The target is the DUF4332 domain-containing protein from Chara braunii, or possibly one domain of it: MKVEELSGVGPVNAVKLRQAAQITTPSELLDRCATIRGRRDIKERTGIKKKVLLDWVKTADLFRIKGLGPHFSELLKQTGVSTVRELRYREGNELLQKMKALNEERRVTRRQPTLDLVRHWIDQSRRLVDVVEFPSNFCK
The binder is a nanobody, numbered sequentially along the chain shown, and it starts as: DVQLQESGGGLVQAGGSLRLSCAASGSPISDYTKGWWRQAPGKEREFVARISAGGTTYLADSVKGRFTISIDSAENTLALQMNRLKPEDTAVYYCFAARFNSYWGQGTQVTVSS

A model of the two together, with the target as the first chain:
Amino acid sequence: MKVEELSGVGPVNAVKLRQAAQITTPSELLDRCATIRGRRDIKERTGIKKKVLLDWVKTADLFRIKGLGPHFSELLKQTGVSTVRELRYREGNELLQKMKALNEERRVTRRQPTLDLVRHWIDQSRRLVDVVEFPSNFCK
Amino acid sequence: DVQLQESGGGLVQAGGSLRLSCAASGSPISDYTKGWWRQAPGKEREFVARISAGGTTYLADSVKGRFTISIDSAENTLALQMNRLKPEDTAVYYCFAARFNSYWGQGTQVTVSS
């Protein structure tokens, strides 16, 4: 999976990440930018703002969940669930209904997720370790 | 990739102490979120303690004040000091290291007798 699969990276930022930081995949981005110190280092190397790096790291965090690809992750983020930690505490049917309502309005994905799929994501999230570090003044 | 091996488990009387160790090889443990989960018979694995790659420590409420987690970067090891042990601490303890991928040790048995 290429780092461009993260929404908002694009070809210009993908070149910066590759050339200045040797980051070419979402997994490498998460590995390098999960911490406050890591995001500062990559900002210094690439010029990409720490807030932007954190947004991409949150999406890469969701990619740790099997069956949660770029399109469903974008829809999920619009419900206010941006990380594995946030997903873990959701009730599957309530989250599904919120995702379906937003997708009917915004058409983020061509098909709706199923209840079984959403519950499978949540179950995986409960077995994953929290790895993303947030600033103390992180705005909700 | 990182390989993890736990040691230091055993049988201990309630109120006693144990120190678990986790030896890491293949990569510096300091680069990972690392810590301990445990699994008691018939229960799901539960979080015990972790240190983030940034150095922030978190302990489960059930072990706060009794357990201390630490790393030795020179030896590439992770330790869990367990004091004032209770029978409900009886479990297999697993060391983990995590980034995008997660790595686990094979587990070490801790048995706390009353």
Every structure and every outcome described here is computed by a model, not measured in an experiment.

The first round tries A98P on the starting nanobody, which serves as the first working design. A98 sits in CDR3, where its small side chain rests against V129 of the target. The outcome of A98P is a large predicted loss of binding to the target, so A98 stays. The model finds no placement for P98 that it can trust. A likely reason is that proline is bulkier and more rigid than alanine, at a point where the loop lies close to the target.

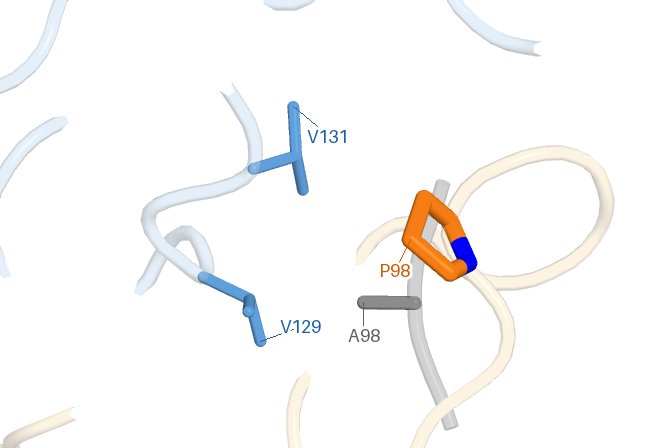
A98P in close-up, with the old side chain in gray, the new one in orange and the target's V129 and V131 in blue. These views use one predicted model apiece and draw its polar contacts as dashes; some don't hold up in repeat predictions, and the text doesn't count them.

The second round returns to the same CDR3 residue with A98E, replacing the small nonpolar contact with V129 by a longer, negatively charged side chain. With A98E, this binder is predicted to grip the target much worse, and the working design is unchanged. Again no trustworthy placement emerges. Glutamate is both larger than alanine and charged, and either property probably sits badly beside a nonpolar valine.

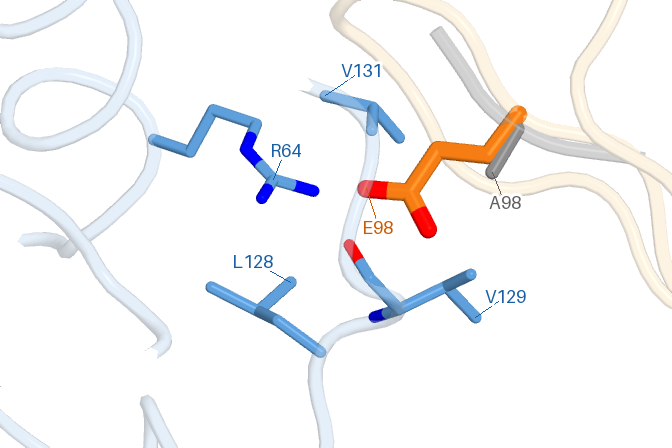
A98E laid onto the earlier design's pose, near the target's R64, L128, V129 and V131.

Round three moves to the binder's F100, also in CDR3, with F100I. F100 lies against S27, L30, F63 and R64 of the target, and its backbone hydrogen-bonds to the target's D31. F100I is a clear loser for binding the target, with a large predicted drop, and F100 is kept. The model cannot settle I100 into a reliable pose. Isoleucine is still hydrophobic, so the loss hints that greasiness alone is not enough here and that the flat aromatic ring matters.

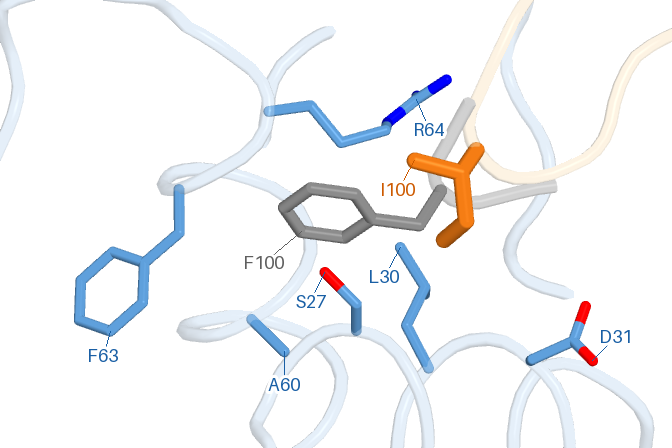
F100I in close-up, with the target's S27, L30, D31, A60, F63 and R64.

Round four tests F96S. F96 is another CDR3 residue, and its aromatic side chain covers the target's V129. The outcome of F96S is a predicted loss of binding to the target, plain but not among the largest, and the working design keeps F96. S96 only grazes V129. Elsewhere, T33 now touches V131 and T56 hydrogen-bonds to E133, but W37 loses its contact with R127 and R99 its salt bridge with D31. Serine is small and polar, so it probably makes a poor partner for valine.

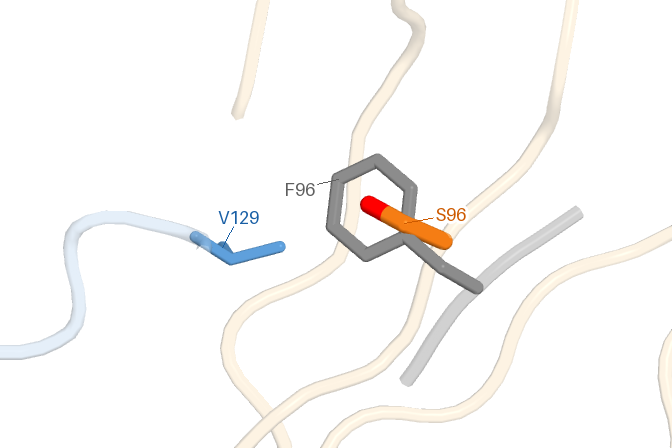
F96S in close-up, beside the target's V129.

Round five makes the mutation G54D in CDR2. G54 has no side chain to offer and makes only slight contact with T35 and E133 of the target. With G54D, this binder is predicted to grip the target worse, and G54 remains. D54 brings a negative charge close to the negative E133. The binder's S52 does gain a hydrogen bond to E133, but repulsion between the two acids is the likelier influence on the result.

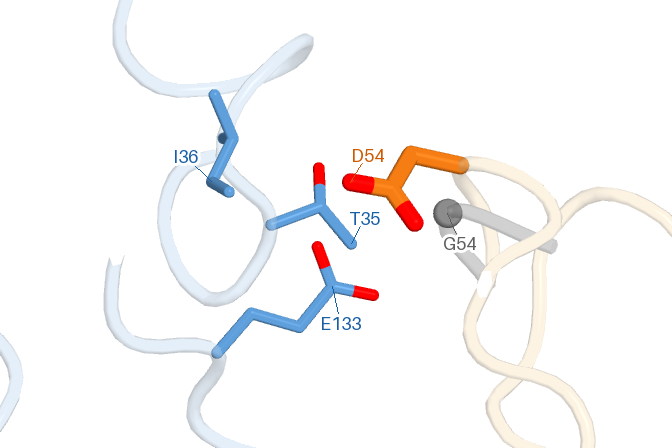
G54D in close-up, with the target's T35, I36 and E133.

Round six turns to R99 in CDR3 with R99Y. R99 lies against the target's D31 and forms a salt bridge with it, pairing positive with negative. R99Y is a loser for binding the target, again with a large predicted drop, and R99 stays in the working design. No dependable pose is found for Y99. Tyrosine is large and can hydrogen-bond, but it carries no positive charge to answer D31, which may be what is missed.

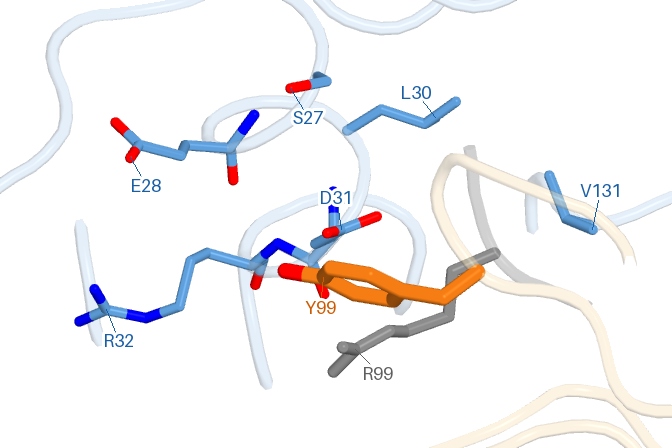
R99Y laid onto the earlier design's pose, with the target's S27, E28, L30, D31, R32 and V131.

Round seven goes back to F96 with F96V, exchanging the aromatic side chain over V129 for a smaller, branched one. The outcome of F96V is no real change in predicted binding to the target, and the working design continues with F96. V96 still rests against V129, and W37 now reaches V129 too. Set beside F96S, this suggests that the position needs a hydrophobic side chain more than it needs an aromatic one.

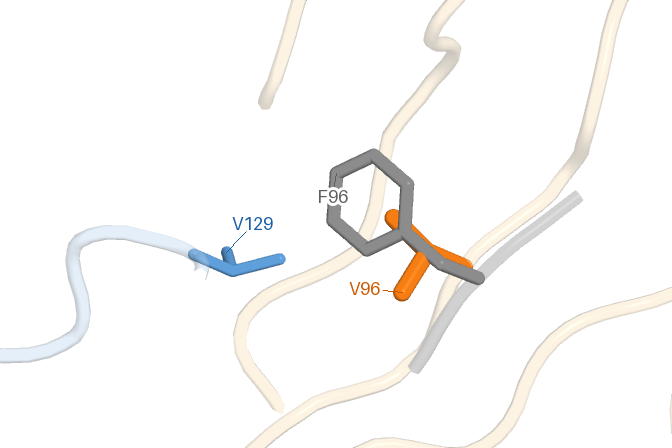
F96V in close-up, beside the target's V129.

Round eight tries R99E, which reverses the charge at the residue that pairs with the target's D31. With R99E, this binder is predicted to grip the target far worse, so R99 is retained. The model offers no credible placement for E99. An acid facing an acid should repel, and the loss with uncharged tyrosine at the same position fits the idea that a positive charge is wanted here.

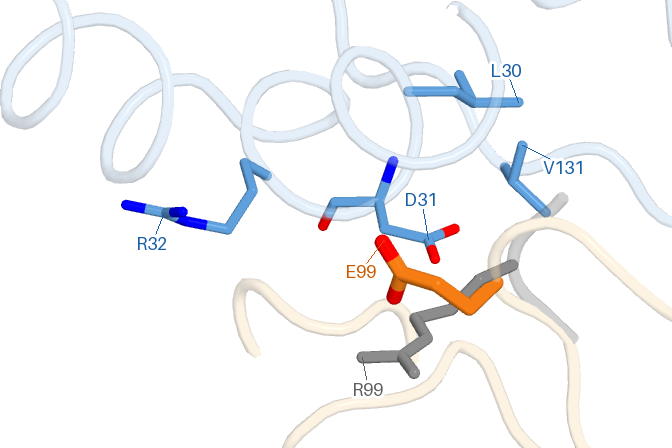
R99E laid onto the earlier design's pose, with the target's L30, D31, R32 and V131.

Round nine visits CDR1 with T33M. T33 makes only light contact with V129, D130 and V131 of the target. T33M proves a loser for binding the target, by a plain predicted margin, and T33 stays. Yet M33 sits more fully against D130 and V131, S52 gains a hydrogen bond to E133, and A53 touches T35. The contacts do not explain this result; they show only that a longer list of contacts need not mean a better predicted binder.

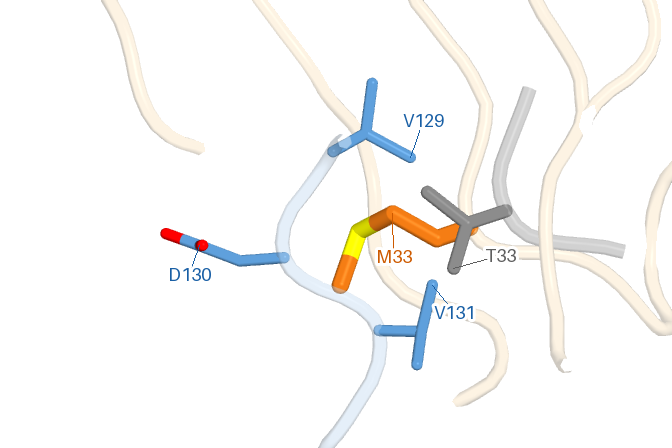
T33M in close-up, with the target's V129, D130 and V131.

Round ten makes A98I, putting a larger hydrophobic side chain where A98 meets the target's V129. The outcome of A98I is a large predicted loss of binding to the target, and the working design keeps its alanine. Once more the model cannot place the new residue with any certainty. Isoleucine should suit valine chemically, so size is the likelier problem.

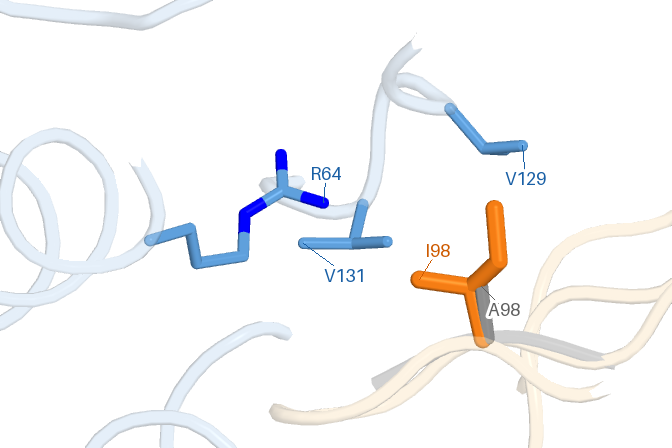
A98I laid onto the earlier design's pose, with the target's R64, V129 and V131.

Round eleven tests A98F, a still bulkier replacement for the alanine against V129. With A98F, this binder is predicted to grip the target much worse, and A98 is kept. F98 has no reliable pose either. Proline, glutamate, isoleucine and phenylalanine differ in charge, shape and polarity, but all are larger than alanine, which supports the view that there is little spare room here.

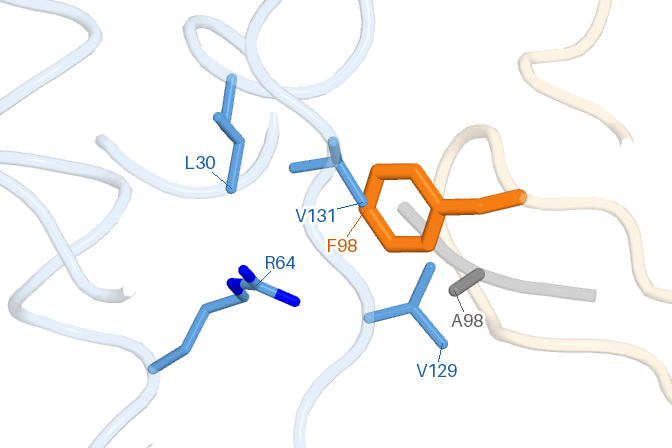
A98F in close-up, with the target's L30, R64, V129 and V131.

Round twelve examines R50 in CDR2 with R50A. R50 forms a salt bridge with the target's D130. R50A is a loser for binding the target, by a plain predicted margin, and R50 remains in the working design. A50 makes no lasting contact with the target. Alanine is short and uncharged, so the loss of the charge pair with D130 is the natural explanation.

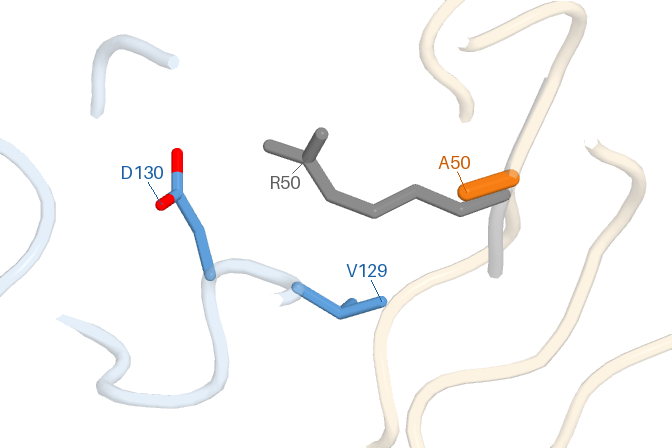
R50A in close-up, with the target's V129 and D130.

Round thirteen makes A53T, also in CDR2, where A53 only brushes the target's T35. The outcome of A53T is a predicted loss of binding to the target, and A53 stays. T53 touches T35 just as lightly, while W37 picks up contacts with L128 and V129. Nothing in these contacts accounts for the loss, so the cause is best left open.

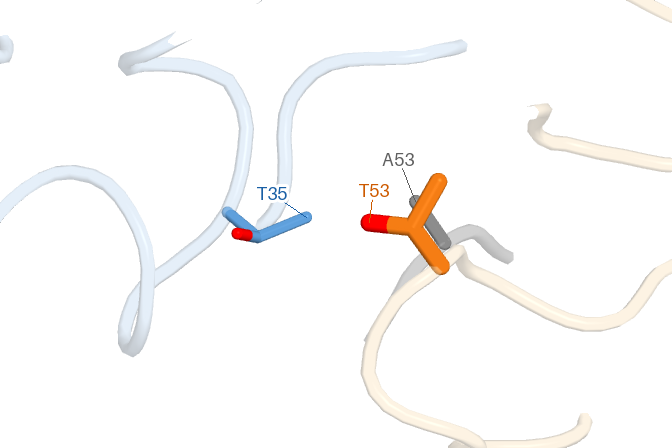
A53T in close-up, beside the target's T35.

Round fourteen returns to the binder's F100 with F100D, replacing the aromatic ring against S27, L30, F63 and R64 with a short acid. With F100D, this binder is predicted to grip the target far worse, and the working design still carries F100. No convincing pose appears for D100. The mutation removes the ring and also places a negative charge near the target's D31, and either change could plausibly hurt.

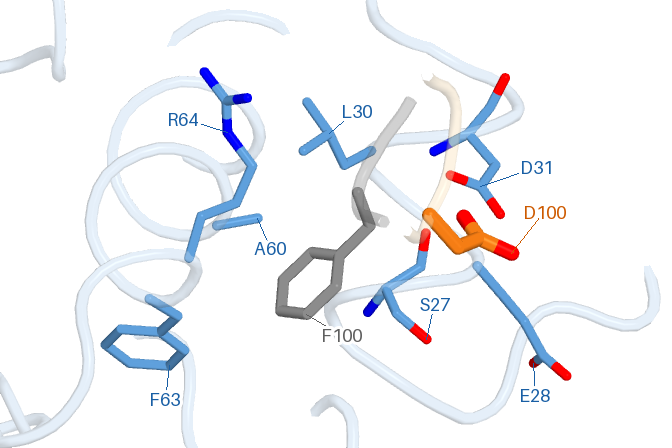
F100D laid onto the earlier design's pose, with the target's S27, E28, L30, D31, A60, F63 and R64.

Round fifteen tries R50L, keeping a sizeable side chain at R50 but giving up the charge that pairs with D130. R50L is a loser for binding the target, with a large predicted drop, and R50 is retained. The model has no firm placement for L50. A hydrophobic side chain cannot replace the salt bridge, and here it fares worse than the small alanine did.

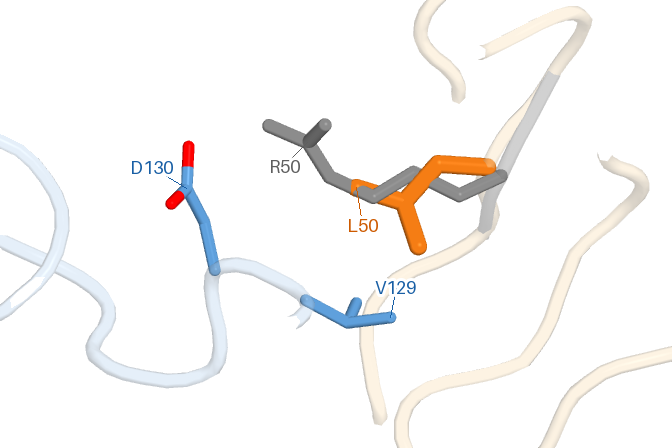
R50L laid onto the earlier design's pose, with the target's V129 and D130.

Round sixteen makes T56M in CDR2. T56 makes only faint contact with the target's E133. The outcome of T56M is a predicted gain in binding to the target, and M56 enters the working design. M56 now rests against E133. Nearby, S52 both touches and hydrogen-bonds to E133, and the backbone of G54 hydrogen-bonds to it as well. Methionine is longer than threonine, which probably helps it reach this residue.

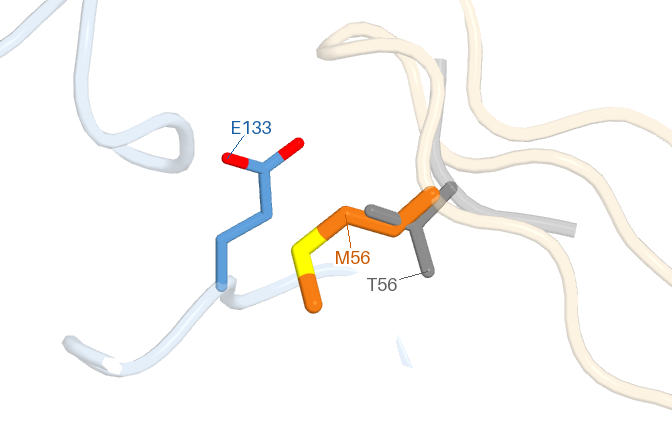
T56M in close-up, beside the target's E133.

Round seventeen adds F100H to the design that carries M56. F100 still lies against S27, L30, F63 and R64, with its backbone hydrogen-bonded to D31. With F100H, this binder is predicted to grip the target better, and H100 joins M56 in the working design. H100 touches S27 and D31, keeps the backbone hydrogen bond and adds a side-chain hydrogen bond to D31. Histidine is both aromatic and polar, a combination that neither isoleucine nor aspartate offers.

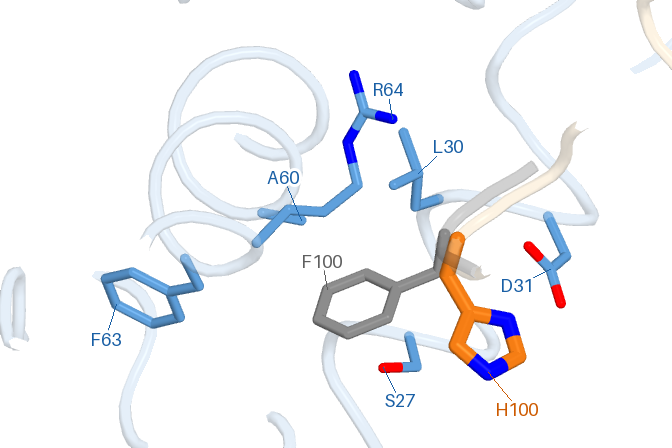
F100H in close-up, with the target's S27, L30, D31, A60, F63 and R64.

Round eighteen tests R50Y on this newer design. R50 pairs with the target's D130, although the target's R85, also positive, lies close by. R50Y is a loser for binding the target, with a large predicted drop, and R50 stays. Y50 gets no trustworthy pose. Tyrosine would ease any repulsion from R85, but it also gives up the charge that attracts D130, and the second effect seems to matter more.

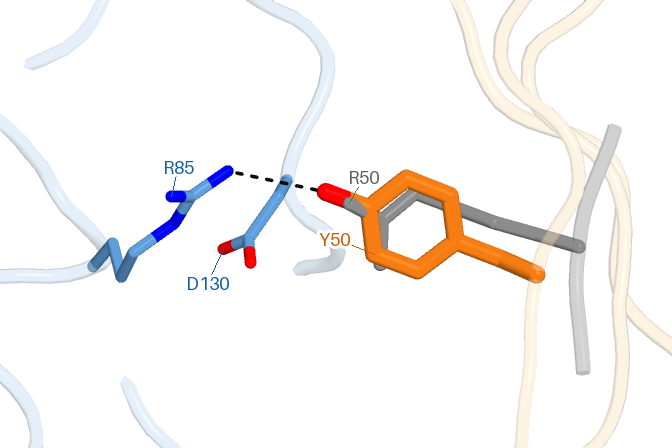
R50Y in close-up, with the target's R85 and D130.

The best design overall is the starting nanobody with T56M + F100H, predicted to bind far better than the start: DVQLQESGGGLVQAGGSLRLSCAASGSPISDYTKGWWRQAPGKEREFVARISAGGMTYLADSVKGRFTISIDSAENTLALQMNRLKPEDTAVYYCFAARHNSYWGQGTQVTVSS

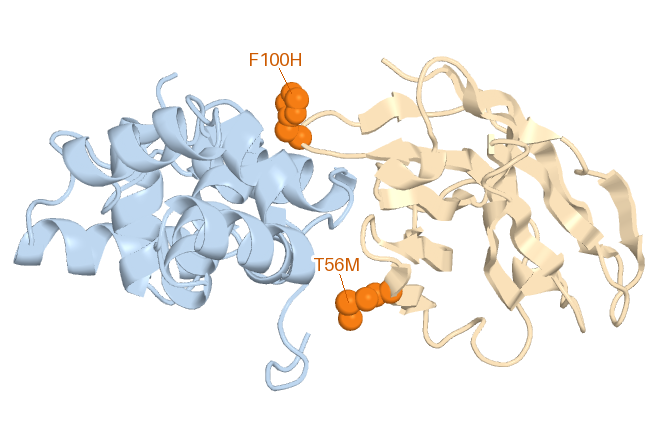
The whole final complex, with the target in pale blue, the binder in pale orange and the side chains that differ from the start as orange spheres.

Taken together, the predictions favor a binder that matches two kinds of surface on this target: a nonpolar patch around V129, and the acids D31, D130 and E133. Over V129, position 96 should be hydrophobic, since valine does about as well as phenylalanine and serine does worse. Position 98 should stay as small as alanine, because every larger residue tried there is costly. Facing D130, position 50 should remain arginine; alanine, leucine and tyrosine all lose ground. Near D31, position 99 also favors arginine over tyrosine or glutamate, though in the final model R99 lies against D31 without a clear salt bridge. Position 100 favors histidine, which is aromatic and can hydrogen-bond to D31, while isoleucine and aspartate fail.

Around E133, the predictions favor methionine at position 56 and warn against a negative charge at position 54. S52 hydrogen-bonds to E133 in the final design, but it does so in some weaker variants too, so that bond alone is no guarantee. T33 and A53 are best left as they are, for reasons the contacts do not reveal.